Mutating a nanobody against an actinomycete acyl carrier protein

The surface this nanobody covers on its target, an acyl carrier protein from Actinomycetes, is a largely hydrophobic helix face with acidic residues at one end and a loop alongside. Nothing here comes from a binding measurement: every structure and outcome is a prediction.

Target: MSEEQWSAAFREILIRHLPMAEAMVEPDAALAGLGLDSLGTVNLVLELEDSLGVSIPDELLVRETFLSAATLWTAVSGLLMEPGHT

Starting nanobody: QVQLQESGGGLVQPGGSLRLSCAASGSFSGSVDKGWYRQAPGKQREPVAISLSDGRTNYAEPVKGRFTISRDNAQNKVYLQMNSLKPEDTAVYYCWLFDVDLGTLSWGQGTQVTVSS

Folding the sequences together gives this model.
Amino acid sequence: MSEEQWSAAFREILIRHLPMAEAMVEPDAALAGLGLDSLGTVNLVLELEDSLGVSIPDELLVRETFLSAATLWTAVSGLLMEPGHT
Amino acid sequence: QVQLQESGGGLVQPGGSLRLSCAASGSFSGSVDKGWYRQAPGKQREPVAISLSDGRTNYAEPVKGRFTISRDNAQNKVYLQMNSLKPEDTAVYYCWLFDVDLGTLSWGQGTQVTVSS
């Protein structure tokens, strides 16, 4: 999957888990302000891992990662770029 | 980081019952949401039950009325009572914990539940 395909897939997955989001999510918008709660975070992680083929390590499952679409994409895209990405 | 360990899985006949247990250890606040998800062979992982720190619970439709999530705050455990088990409940069951104050998410290693005659 190309970076453009990964980015598109990521955005489609993300918006499904944001009940207060409209058709677009601003990169810096606070995800909590768009309705992301604990269950939403769990479901988002599961779908990101399953759809993008990543395994998000425990050290990234922290508040800073889920602040915005941009911070979450930074974490996920970093995993996709690693040697031996699974 | 919080470590989670599930137990209580096993082989059971259709219509039977099992109680899963999830023990939490490590550093976490008193405000935690907990839950269970499962993964059946060849399927995506799906949520099963959630217990919010404010006392609310929610269940996935296939398990409503059959499964009950509960807590033991004194022992830092969460339970999943599974009644009227069906073959389609066969899966690895994972617990999770979300520390509401720290914003951290933790997963268990999973326990196998097999429902077969």

Numbering is sequential along each chain, with no antibody scheme. The target helix presents S38, L39, T41, V42, V45 and L46, then the acidic E49 and D50. Beside it lie L61, V62 and R63. The nanobody meets this surface with its framework and its three CDR loops. All mutations are in the nanobody, and each trial is built on and compared with the current lead, initially the starting sequence.

Trial 1. F98->D with G103->F scores below the current lead. In CDR3, F98 packs against target S38 and T41, while G103 hydrogen bonds to target R63, backbone to backbone. The variant has no reliable pose. Burying a charge at 98 or crowding the backbone at 103 could each be responsible.

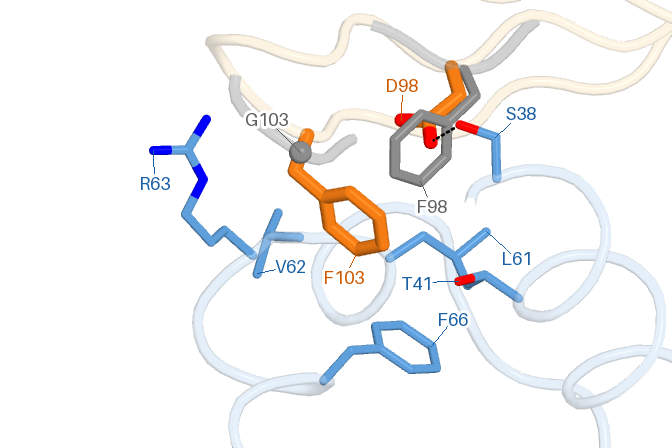
F98->D and G103->F near target S38, T41 and R63, with old side chains gray, new ones orange and target residues blue. The close-ups each come from a single predicted structure, whose polar contacts are dashed; the description keeps to bonds found in a majority of the models.

Trial 2. V100->W is predicted to bind worse. The CDR3 valine only grazes target R63, and with tryptophan the complex cannot be modelled confidently. Little direct contact is at stake, so the large ring may be disturbing the loop's shape or its approach to the target.

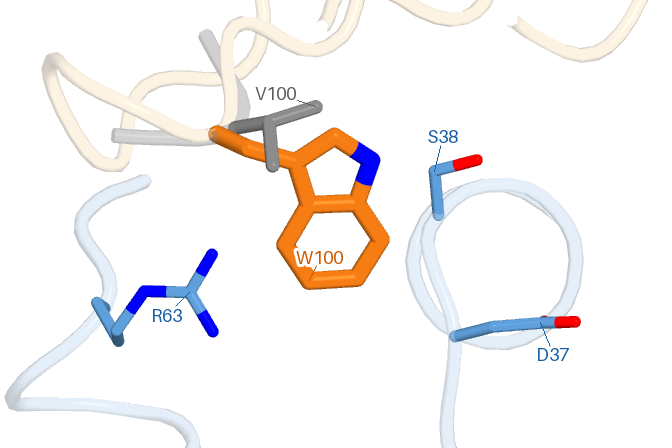
V100->W with target D37, S38 and R63.

Trial 3. D101->Y, G103->I and L105->F together score far below the current lead. Nanobody D101 and G103 make backbone hydrogen bonds to target R63. L105 makes one to L61 and packs against V42, V45 and L61. No dependable pose emerges, perhaps because this closely fitted stretch cannot take so much added bulk.

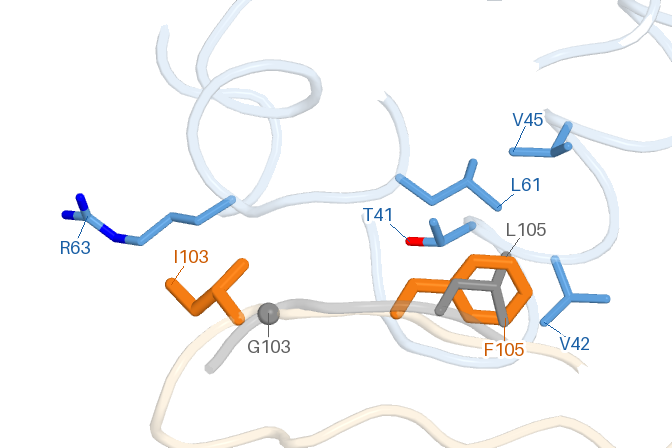
L105->F and G103->I with target V42, V45, L61 and R63.

Trial 4. With F98->M, L102->G and G103->R, predicted binding is worse. The ring against target S38 and T41 becomes a flexible chain, the leucine brushing R63 disappears, and an arginine arrives beside that target arginine. Lost packing, a looser loop and charge repulsion are all plausible, but the pose is too uncertain to choose among them.

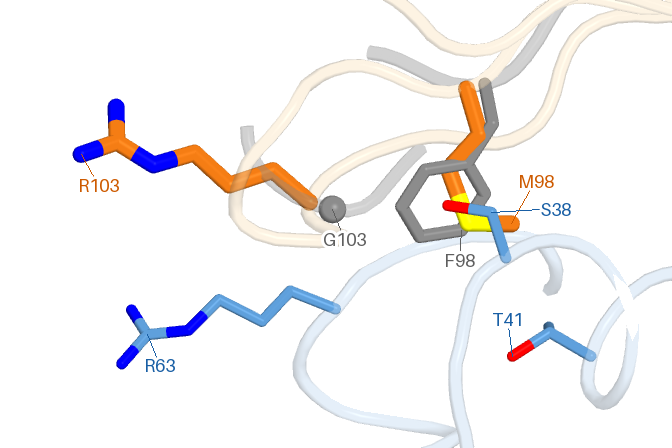
G103->R and F98->M with target S38, T41 and R63.

Trial 5. D33->Q, F98->H and V100->Q score far below the current lead. D33, in CDR1, hydrogen bonds to and packs against target S38, and glutamine is longer and neutral. The other mutations add polarity where the nanobody meets S38 and T41 and skims R63. Without a trustworthy pose, the cost cannot be divided among them.

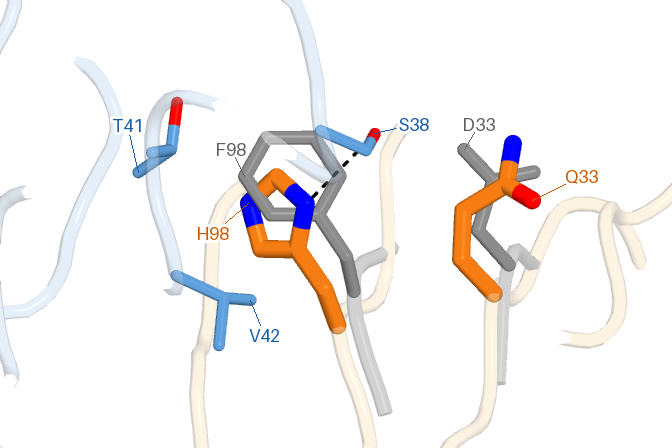
F98->H and D33->Q with target S38, T41 and V42.

Trial 6. The pair D33->V and G103->S is predicted to bind far worse, and its placement is uncertain. Valine's side chain cannot replace the aspartate's hydrogen bond to target S38. Serine is small, but it may still restrict the backbone geometry that glycine uses to pair with R63.

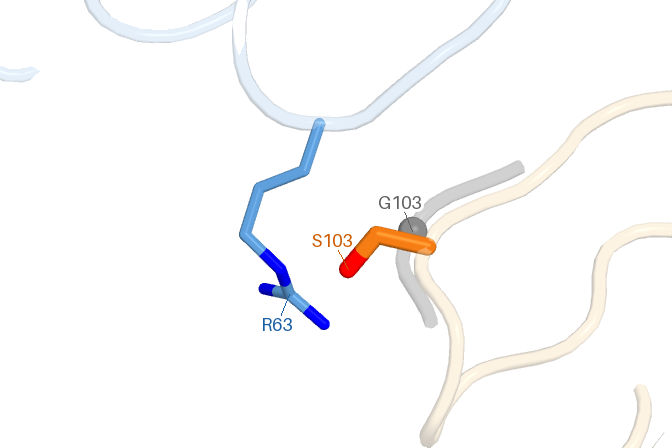
G103->S beside target R63, with the variant laid onto the earlier design's pose.

Trial 7. N58->G, F98->Y and V100->L score above the current lead, and all are carried forward. Y98 packs against target S38 and T41 as phenylalanine did, and L100 still just grazes R63. CDR2 position 58 has no steady target contact before or after. Keeping a six-membered ring at 98 seems to preserve the fit, but the unchanged contacts do not explain the gain.

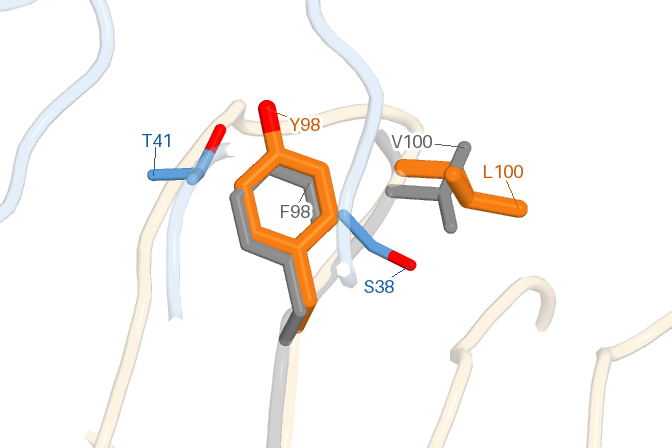
F98->Y and V100->L with target S38 and T41.

Trial 8. D101->N scores about level with the current lead and is not kept. The backbone hydrogen bond to target R63 survives, which suggests that it does not need a negative charge at 101. Elsewhere, framework Y37 gains packing on target V42 and a hydrogen bond to N43, with no net benefit.

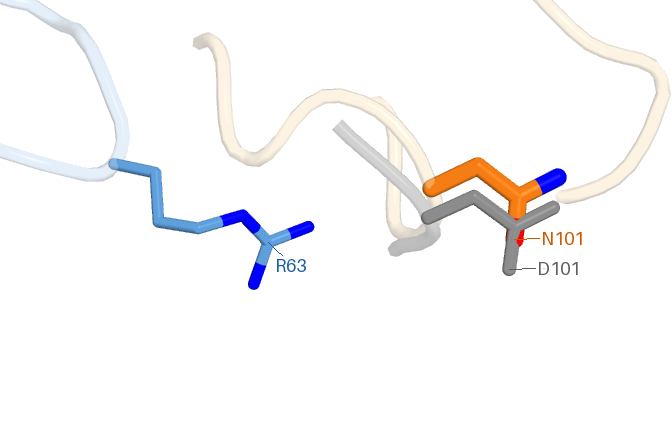
D101->N beside target R63.

Trial 9. K34->R plus D101->E is predicted to bind better, and both join the current lead. CDR1 position 34 stays without a steady target contact, while E101 keeps the backbone hydrogen bond to R63. The longer acid might sit more favorably near that arginine, but no new salt bridge appears, and neither mutation can be credited alone.

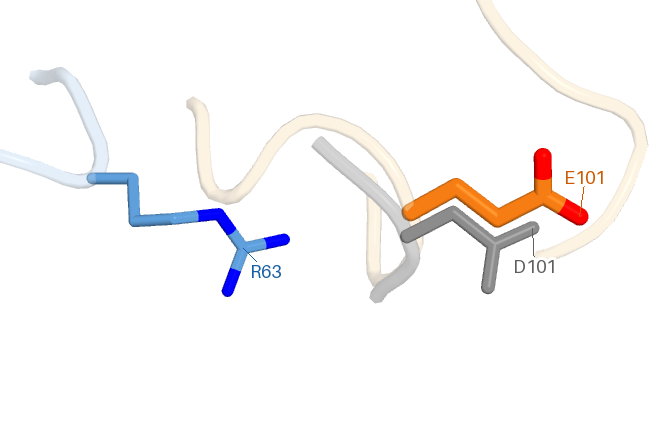
D101->E beside target R63.

Trial 10. L52->Y scores above the current lead and is kept. The CDR2 leucine only brushes target S38, whereas tyrosine lightly touches both S38 and L39. As the only mutation, it earns the credit. Its ring probably covers a little more of the start of the helix.

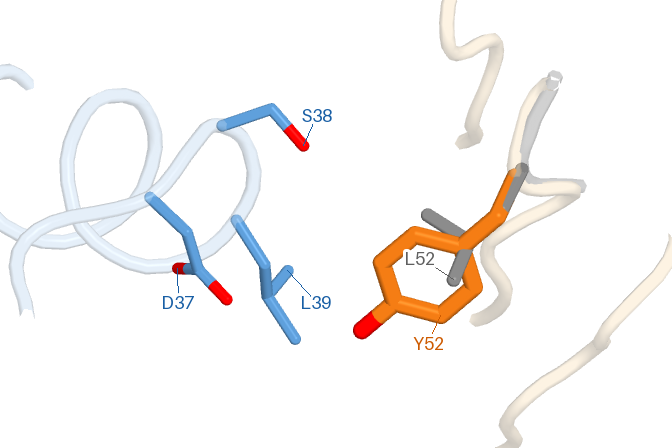
L52->Y with target D37, S38 and L39.

Trial 11. D33->T is predicted to bind far worse. Threonine still hydrogen bonds to target S38 and packs against it, so the contacts do not account for the drop. Since the earlier variants with glutamine or valine here also fared badly, aspartate's charge or exact geometry probably matters.

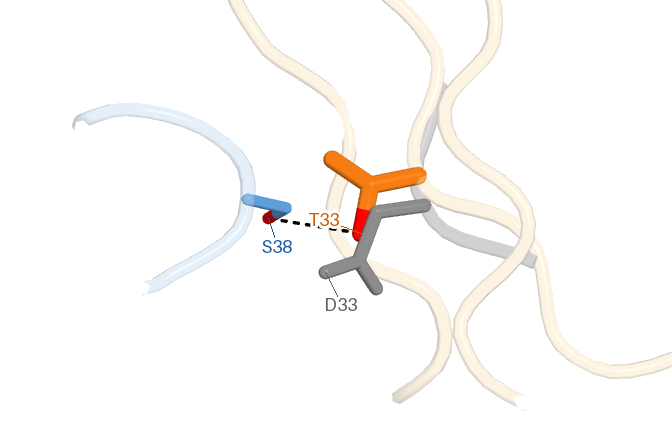
D33->T beside target S38.

Trial 12. T104->M with L105->V falls far below the current lead. Nanobody T104 packs against target V62, but methionine only skims L61 and V62. V105 keeps the backbone hydrogen bond to L61 yet loses leucine's packing on V42, presumably because it is too short. The hydrogen bond alone appears unable to make up for poorer packing.

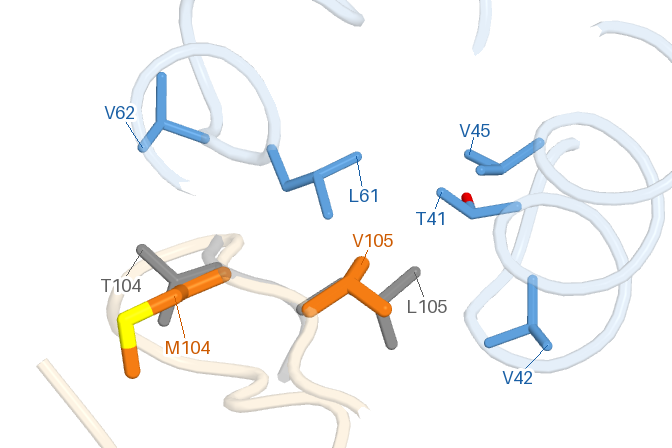
L105->V and T104->M with target V42, L61 and V62.

Trial 13. For I50->T, W96->T and L102->N, predicted binding is far worse. In the current lead, I50 rests on target L39, W96 rests on V42 and L102 brushes R63. The variant cannot be placed with confidence. Smaller, polar side chains would probably leave the hydrophobic helix face poorly covered.

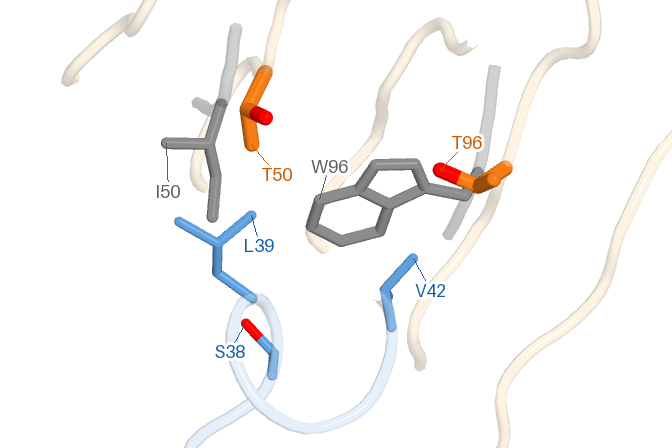
W96->T and I50->T with target S38, L39 and V42.

Trial 14. L102->E leaves the score about unchanged, and the current lead stays. Like leucine, glutamate makes only glancing contact with target R63, and no salt bridge forms. This position seems tolerant, which hints that the other mutations mattered more in trials 4 and 13.

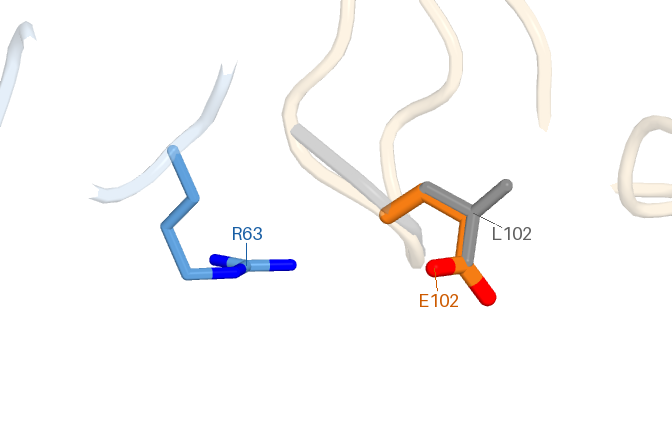
L102->E beside target R63.

Trial 15. W96->M, G103->F and T104->V score far below the current lead, with no credible pose. Methionine removes the broad ring on target V42, phenylalanine adds bulk at the backbone pairing with R63, and valine removes the hydroxyl from the residue against V62. All are hydrophobic, so that property alone seems insufficient here.

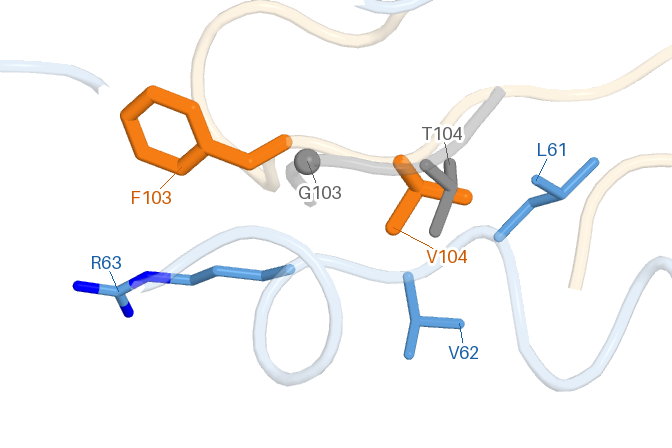
G103->F and T104->V with target L61, V62 and R63.

Trial 16. I50->R with Y52->E is predicted to bind worse. R50 still packs on target L39, but E52 loses tyrosine's light touch on S38 and L39. Framework Q44 gains packing on target D50, and framework R45 gains a backbone hydrogen bond to it, without making up the difference. Charged side chains are probably poor partners for L39.

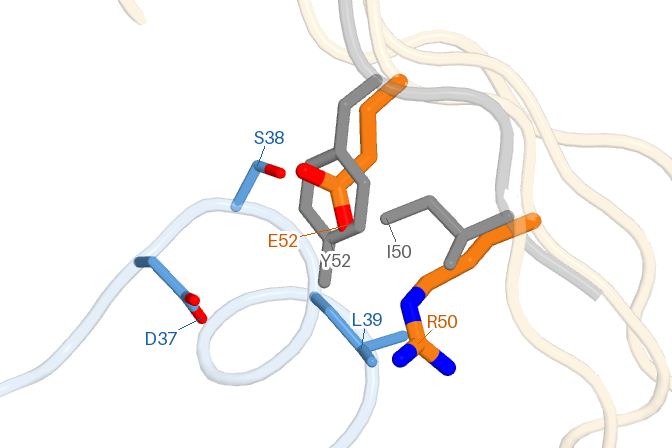
I50->R and Y52->E with target D37, S38 and L39.

Trial 17. Y98->F, L100->F and G103->T score far below the current lead, and the pose is unreliable. Phenylalanine at 98 already packed on target S38 and T41 in the starting design, so it is the least likely culprit. Suspicion falls on the ring at 100, which recalls trial 2, and on the branched side chain where glycine pairs with R63.

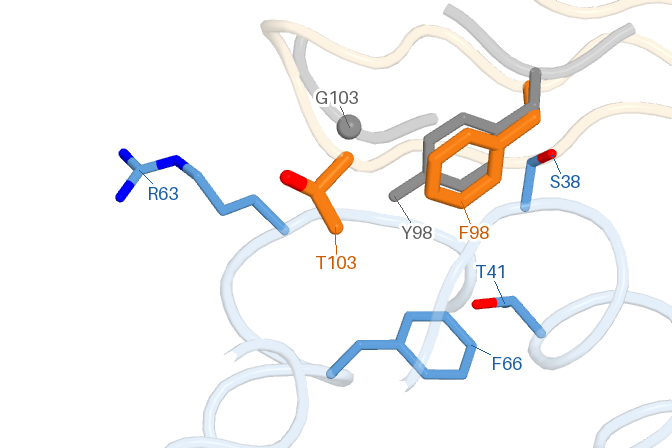
G103->T and Y98->F with target S38, T41 and R63.

The best design overall comes from trial 10 and carries K34->R, L52->Y, N58->G, F98->Y, V100->L and D101->E. It is predicted to bind far better than the start, and its interface is modelled with confidence.

Final nanobody: QVQLQESGGGLVQPGGSLRLSCAASGSFSGSVDRGWYRQAPGKQREPVAISYSDGRTGYAEPVKGRFTISRDNAQNKVYLQMNSLKPEDTAVYYCWLYDLELGTLSWGQGTQVTVSS

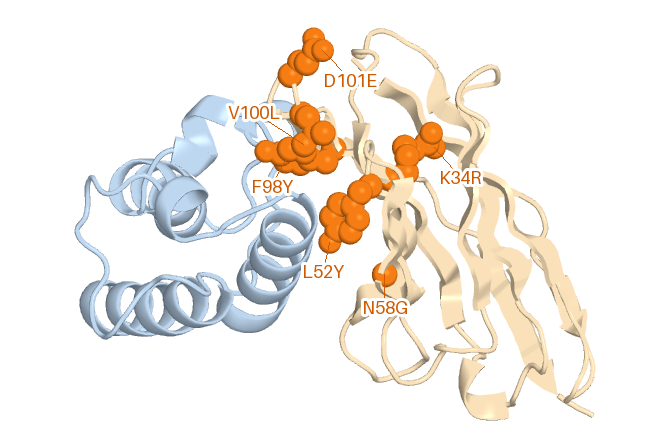
The whole final complex, target pale blue and nanobody pale orange, with side chains that differ from the start as orange spheres.

The predictions favor a binder that covers the target helix with well-fitted hydrophobic side chains: I50 on L39, W96 and L105 on V42, Y37 on L46, and W107 across V42, V45, L46 and L61. Nanobody R45 also packs on L46 and forms salt bridges with E49 and D50, although positions 37, 45 and 107 are never mutated here. Around target S38, the preference is for aspartate at 33, tyrosine at 52 and a tyrosine or phenylalanine ring at 98.

Along the target loop and R63, the predictions favor keeping the backbone hydrogen bonds from nanobody positions 101, 103 and 105, with T104 against V62. Position 101 accepts aspartate, asparagine or glutamate, and 102 accepts leucine or glutamate. Glycine is the safest choice at 103, since every variant replacing it scores lower, though always with other mutations present. The modelled results argue against replacing D33, putting an aromatic ring at 100, shrinking W96 or L105, and placing charges next to target L39.